Reading replacements in a nanobody against DafA

The target is the DafA protein from Desulfovibrionaceae: MEIKHIVIAGSLPARSERLSLAQVQELTGLDSAVVGELIELGWITPERTTSEAFLFRSRDVYRLRKLDRIKRDFELPLLGASIVVDLLERIEYLEGKVNELHRLL

The starting nanobody, numbered sequentially along its chain, is: EVQLVESGGGLVQPGGSLRLSCAASGFTFSIAYMSWVRQAPGKGLEWVATIGPLGFFTDYVDSVKGRFTISRDNAKKSLYLQMNSLRAEDTAVYYCAKGIYYPGNRPYRGQGTLVTVSS

Predicted starting complex, target first:
């Protein structure tokens, strides 16, 4: 019998919450090497503390999960997956603008 | 060899504007994520903004969001930072960078351009 994992509001960070690398790994299941590569690439832009630790935003977790799904589903290299996610976010933005304009008509 | 040359810094009053430029060479600019980072006097490097290869992804440190705009021109291999509503806290040497974080040294950043915000 399979136990359902329920994603509740408390299991995902609030939009304003700052997260450590360990918390990001817990929430995404991603290897620190993968997260590190995305940081070095510039796709994720965590804040650096005075102790040189990284602080991530909650949006980084959502973006990382999206990237992981795209990378797995399409068997893409990391750079390719990152660009696809950038494009998807652009499409979502543009669809939002179109939807907004339709409501004003 | 990666080369990045920043320009456009200077002295400006609070509330003023400056536009920084970065000329890039020695790598395939059109597929690189590019960043601006800055270093205030006596402080460490702070990430400011990043832009994706296609120019659709942009991200900013909270303290500059709404005031700074990162942009790029892939045909000219150039990166830009439009800085508006400047504050004294923005005083720093600004660097153009390929990527944003490298453990230890940052061999893929330029010499920097000084921005001083003072009345």
């Amino acid at each position: 019998m399979e136990i359902k994992h329920i994603v509740i509001a408390g299991s995902l960070p609030a939009r304003s919450e700052r997260l450590s690398l360990a918390q990001v790994q817990e929430l995404t299941g991603l290897d620190s090497a993968v997260v590190g590569e995305l940081i070095e690439l510039g796709w994720i832009t965590p804040e650096r503390t005075t102790s040189e630790a990284f602080l991530f935003r909650s949006r980084d977790v959502y973006r990382l999960r999206k990237l992981d799904r795209i990378k797995r589903d399409f068997e893409l290299p990391l750079l390719g997956a990152s660009i696809v996610v950038d494009l998807l976010e652009r499409i979502e933005y543009l669809e939002g603008k179109v939807n907004e304009l339709h409501r004003l008509l | 060899e990666v080369q990045l040359v920043e320009s456009g810094g200077g002295l400006v009053q609070p509330g003023g504007s400056l536009r920084l430029s970065c000329a890039a060479s020695g790598f395939t600019f059109s597929i690189a994520y590019m960043s601006w980072v800055r270093q205030a006097p006596g402080k460490g490097l702070e990430w400011v903004a990043t832009i994706g290869p296609l120019g659709f992804f942009t991200d900013y440190v909270d303290s500059v969001k709404g005031r700074f705009t990162i942009s790029r021109d892939n045909a000219k291999k150039s990166l830009y930072l439009q800085m508006n509503s400047l504050r004294a806290e923005d005083t720093a040497v600004y660097y153009c960078a390929k990527g944003i974080y490298y453990p230890g040294n940052r061999p893929y950043r330029g010499q920097g351009t000084l921005v001083t915000v003072s009345s």

All structures and binding changes here are computed, not measured in a laboratory.

Does isoleucine in place of the binder's Tyr33 strengthen binding? Prediction: No, binding gets much weaker. In the starting design, our first reference, this CDR1 tyrosine rests against the target's Leu41, Gly42 and Trp43 and hydrogen-bonds to Ser82 and Asp86. Isoleucine has neither ring nor hydroxyl, which probably explains why the mutant cannot be placed reliably.

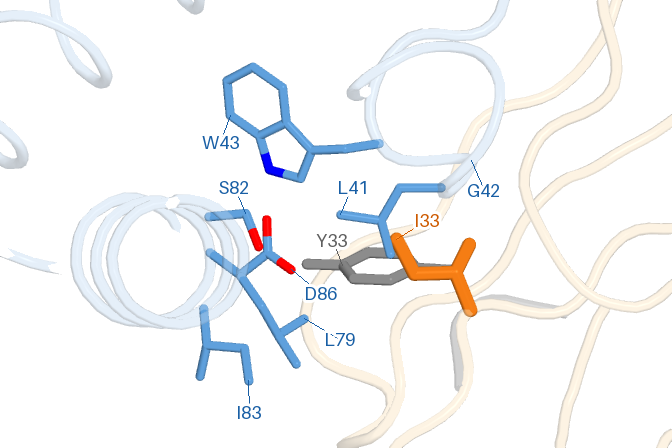
Isoleucine (orange) in place of Tyr33 (gray), overlaid on the reference pose near target Trp43, Ser82 and Asp86 (blue). Each close-up shows one of several predicted models, with close polar atoms joined by dashes; the description keeps to bonds found in a majority of the models.

Tighter or looser binding with tyrosine in place of the binder's Phe57 and asparagine in place of Ile100? Prediction: Looser. In the reference, Phe57 in CDR2 touches the target's Trp43, Arg63 and Asp86, while Ile100 in CDR3 meets target Ile39, Gly42 and Thr45. Both replacements add polarity, but the mutant's pose is uncertain and this pair alone cannot separate their effects.

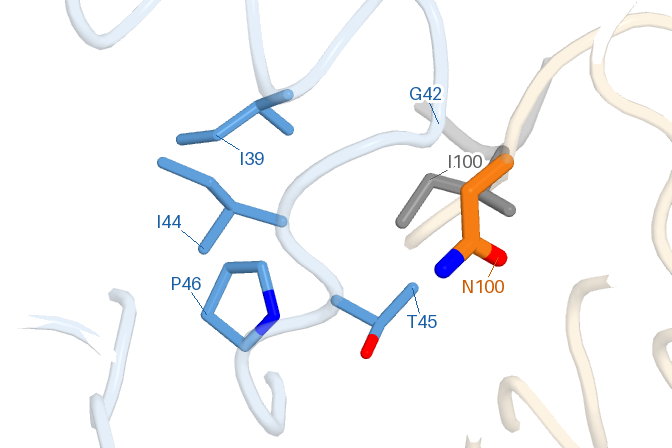
Asparagine in place of Ile100, overlaid on the reference pose near target Ile39, Gly42 and Thr45.

Assume the binder has only tyrosine in place of Phe57. Is binding expected to drop? Prediction: Yes, it drops. The added hydroxyl may be hard to accommodate beside the target's Trp43, Arg63 and Asp86, though no dependable pose confirms this. The previous loss therefore need not come from the asparagine.

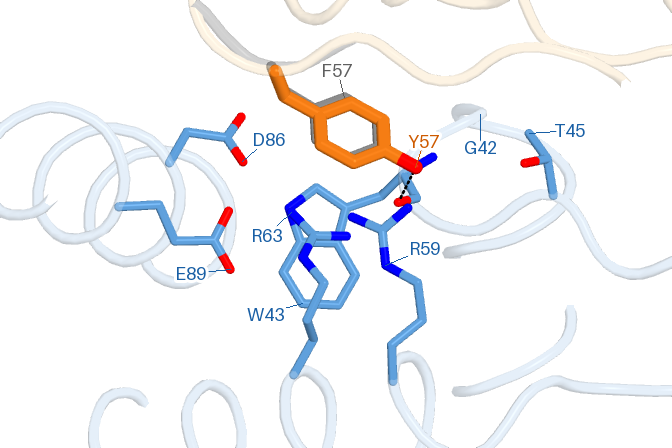
Tyrosine in place of Phe57, with target Trp43, Arg63 and Asp86.

Does arginine in place of the binder's Tyr33 undermine what the reference does well? Prediction: Yes, severely. Arginine could in principle pair with the target's Asp86, yet no clear binding arrangement emerges. A flexible, charged chain seems a poor substitute for a ring lying against target Leu41, Gly42 and Trp43.

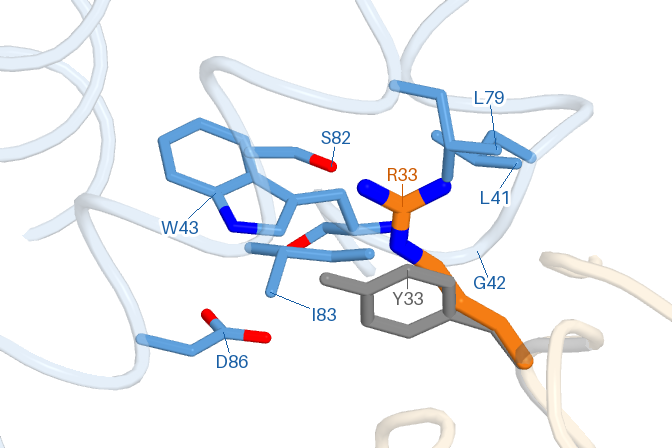
Arginine in place of Tyr33, overlaid on the reference pose near target Leu41, Trp43 and Asp86.

How does serine in place of the binder's Phe57 affect the bound state? Prediction: It is stabilised, and this mutant becomes the reference. Serine still touches the target's Asp86 but gives up Trp43 and Arg63. In CDR3, Tyr102 gains contact and a hydrogen bond with target Glu40, and the binder's Pro103 reaches target Arg48. Removing the bulky ring may let the nanobody settle with CDR3 closer in.

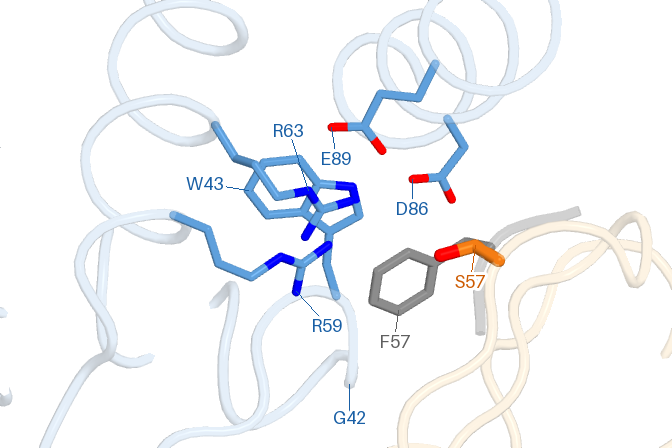
Serine in place of Phe57, with target Trp43, Arg63 and Asp86.

With Ser57 carried forward, does valine in place of the binder's Tyr33 strengthen binding? Prediction: No, it weakens greatly. The reference tyrosine keeps its earlier contacts and now also leans on the target's Asp86. Valine leaves the pose unresolved, probably because its short side chain can neither fill that space nor form hydrogen bonds.

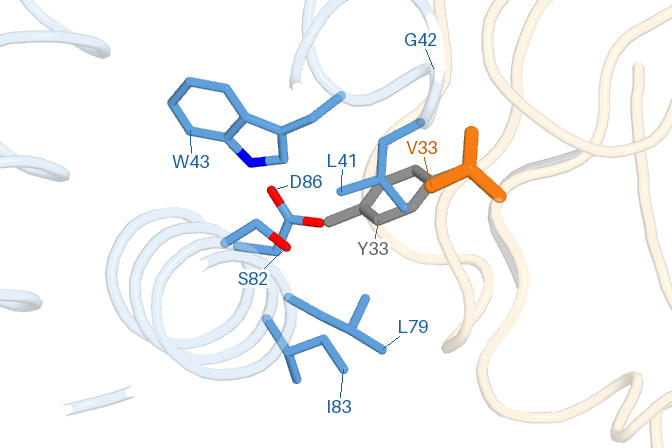
Valine in place of Tyr33, overlaid on the reference pose near target Leu41, Trp43 and Asp86.

Tighter or looser binding with threonine in place of the binder's Tyr33? Prediction: Far looser. Threonine offers a hydroxyl, but holds it close to the backbone, probably out of reach of the target's Ser82 and Asp86. No trustworthy pose results.

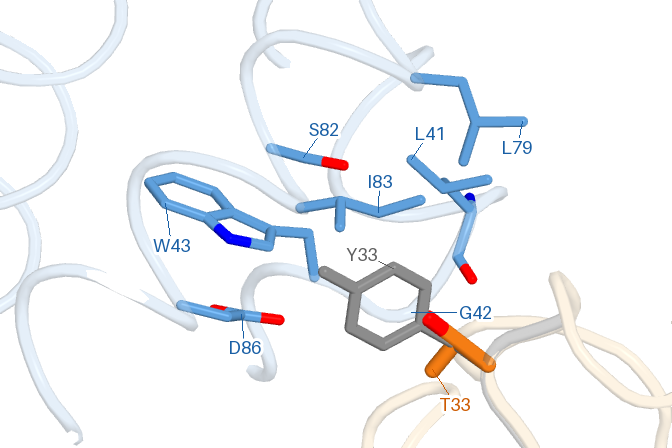
Threonine in place of Tyr33, overlaid on the reference pose near target Ser82 and Asp86.

Assume the binder has valine in place of Leu54 and glutamate in place of Asn105. Is binding expected to drop? Prediction: Yes, sharply. Leu54 in CDR2 lies against target Leu87, while Asn105 in CDR3 only grazes target Glu40. Valine may fall short of its partner, and glutamate may repel Glu40, but with two replacements and an uncertain pose, neither can be singled out.

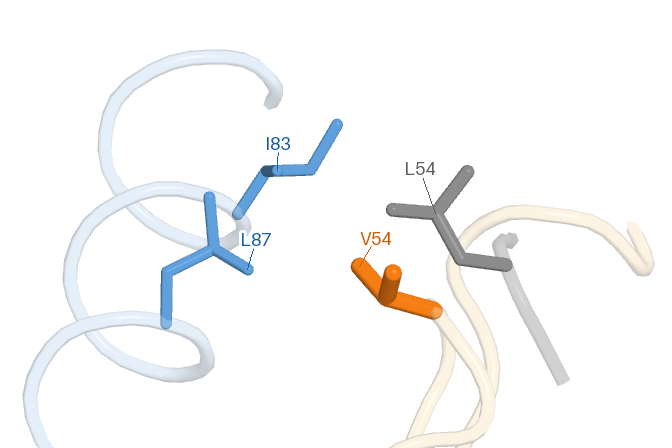
Valine in place of Leu54, with target Ile83 and Leu87.

Does leucine in place of the binder's Phe56 undermine the reference's hold on the target? Prediction: Yes, badly. This CDR2 ring sits against the target's Arg90, and the mutant has no well-defined placement. Aromatic faces pair well with arginine's flat, charged group, an interaction leucine cannot reproduce.

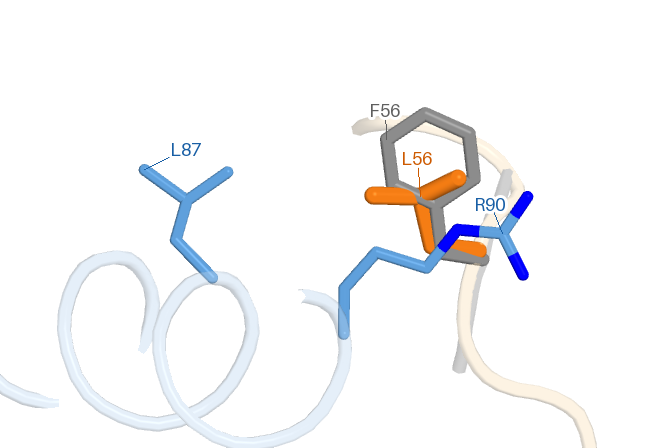
Leucine in place of Phe56, overlaid on the reference pose near target Leu87 and Arg90.

What happens to the bound state with tryptophan in place of the binder's Tyr33 and leucine in place of Pro103? Prediction: It is strongly destabilised. Tryptophan is bulkier than tyrosine and lacks the hydroxyl suited to target Ser82 and Asp86. Leucine replaces a CDR3 proline that touches target Arg48 and Glu52. The sensitivity of position 33 makes tryptophan the likelier cause, but the pose is unreliable and the effects are not separated.

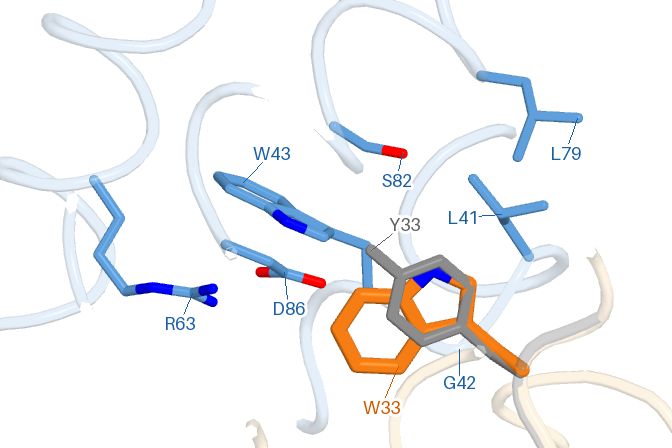
Tryptophan in place of Tyr33, overlaid on the reference pose near target Trp43, Ser82 and Asp86.

Does tyrosine in place of the binder's Phe56 strengthen binding? Prediction: No, binding gets much weaker. A ring remains available for the target's Arg90, yet no convincing pose emerges, so aromatic character alone seems insufficient. The contacts do not explain why a hydroxyl costs so much.

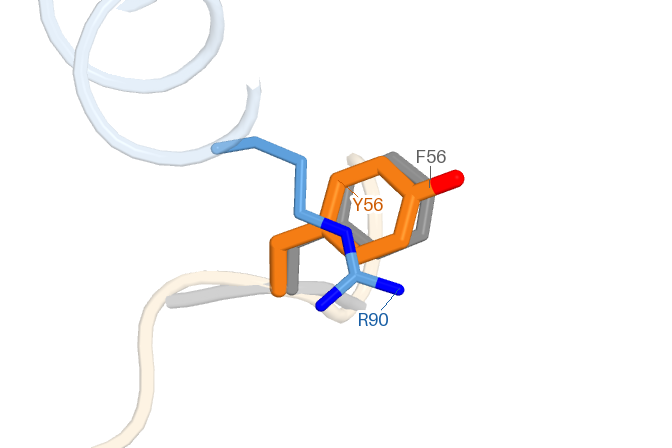
Tyrosine in place of Phe56, overlaid on the reference pose near target Arg90.

Tighter or looser binding with proline in place of the binder's Ile100? Prediction: Much looser. In the reference, isoleucine touches the target's Ile39, Glu40, Gly42 and Thr45; the mutant's contacts cannot be assigned. Proline restricts the backbone and removes its amide hydrogen, either of which could spoil the fit of CDR3.

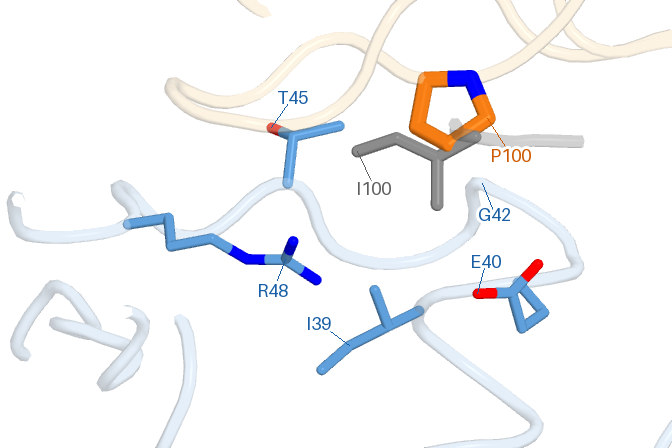
Proline in place of Ile100, with target Ile39, Glu40, Gly42 and Thr45.

Assume the binder has glycine in place of Ile100. Is binding expected to drop? Prediction: No, it rises greatly, making this mutant the reference. The isoleucine contacts give way to a hydrogen bond between the backbones of Gly100 and target Glu40. The binder's Phe56 also gains contact with target Asp86, although binder Asp59 loses its hydrogen bond to target Thr45 and binder Tyr102 leaves target Arg48. Glycine's small size and flexibility plausibly let the two backbones meet.

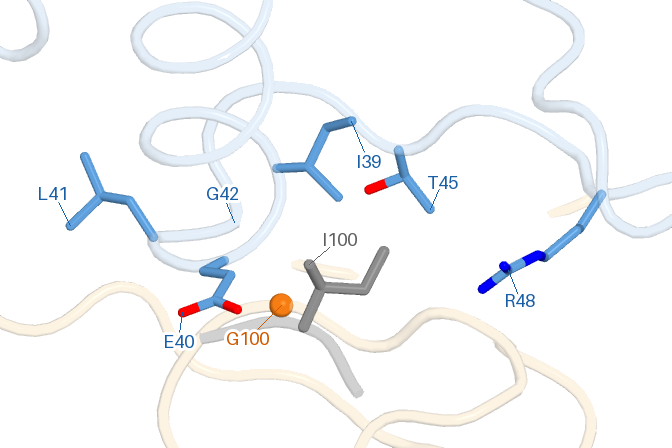
Glycine in place of Ile100, with target Ile39, Glu40, Gly42 and Thr45.

With Ser57 and Gly100 retained, does leucine in place of the binder's Pro53 undermine the reference? Prediction: Yes, binding weakens. Both residues touch the target's Ile83, but in the mutant the binder's Tyr33 no longer rests against target Asp86. Proline's rigidity may shape CDR2 in a way that helps seat that tyrosine.

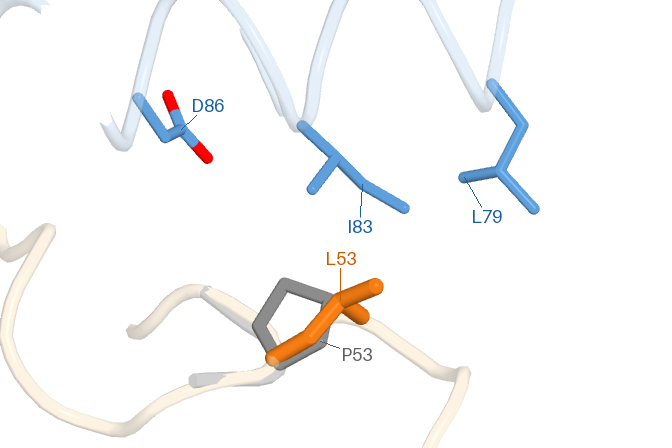
Leucine in place of Pro53, with target Leu79, Ile83 and Asp86.

How would you characterise the bound state with phenylalanine in place of the binder's Tyr101? Prediction: It is essentially unaltered, and the reference stays. This CDR3 tyrosine only brushes the target's Thr45, and phenylalanine makes similarly faint contact with Ile39 and Thr45. The hydroxyl appears to contribute little.

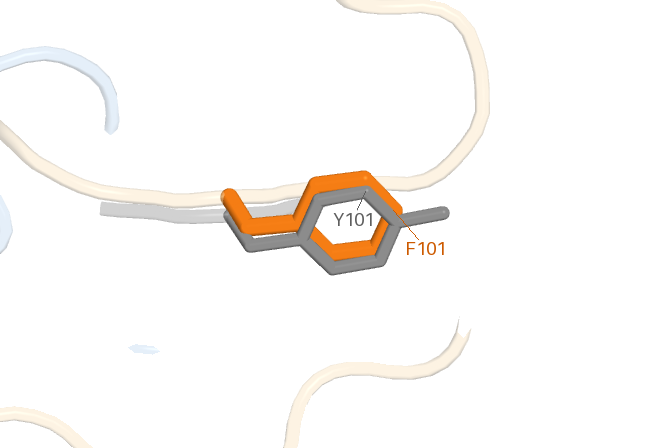
Phenylalanine in place of Tyr101, with no target residue close enough to draw.

Do alanine in place of the binder's Tyr101 and leucine in place of Pro103 strengthen binding? Prediction: Yes, they do, and both are kept. Ala101 has no lasting target contact, while Leu103 lies against target Glu40 instead of Arg48. Between them, Tyr102 gains contact with target Thr45 and Arg48 and a hydrogen bond to the backbone of Pro46. It gives up its hydrogen bond to target Glu40, and the binder's Asp59 loses a salt bridge to target Arg59. The loop may be seating Tyr102 better, though neither replacement can take the credit alone.

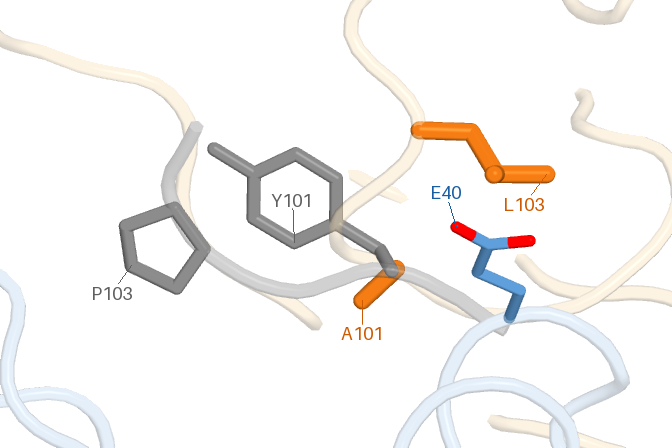
Alanine in place of Tyr101 and leucine in place of Pro103, with the earlier binder overlaid on the new pose near target Glu40.

The best design overall, predicted to bind far better than the start, carries Ser57, Gly100, Ala101 and Leu103: EVQLVESGGGLVQPGGSLRLSCAASGFTFSIAYMSWVRQAPGKGLEWVATIGPLGFSTDYVDSVKGRFTISRDNAKKSLYLQMNSLRAEDTAVYYCAKGGAYLGNRPYRGQGTLVTVSS

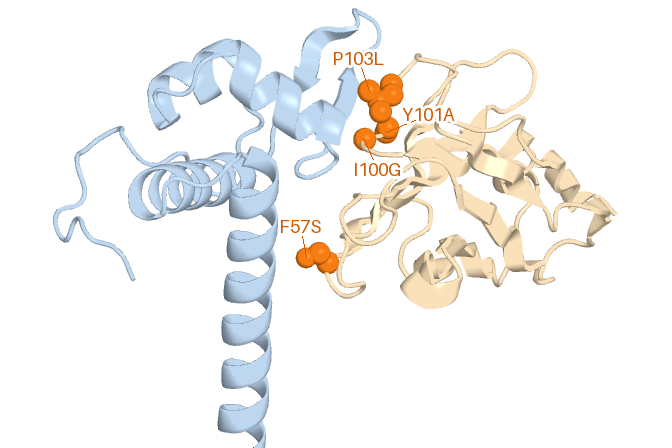
The final complex, with the target pale blue, the binder pale orange and side chains that differ from the start as orange spheres.

Against DafA, the predictions favor tyrosine at binder position 33, its ring against target Leu41, Gly42 and Trp43 and its hydroxyl within reach of Ser82 and Asp86. In CDR2 they favor proline at 53 against target Ile83, phenylalanine at 56 against target Asp86, Leu87 and Arg90, and a small serine at 57. Binder Leu54 also meets target Leu87, though its importance is not tested alone.

In CDR3, they favor glycine at 100 for a backbone hydrogen bond to target Glu40, and Ala101 with Leu103 flanking a Tyr102 that lies across target Ile39, Thr45, Arg48 and Phe54. They disfavor short branched residues or arginine at binder position 33, leucine at 53, leucine or tyrosine at 56, phenylalanine or tyrosine at 57, and proline at 100.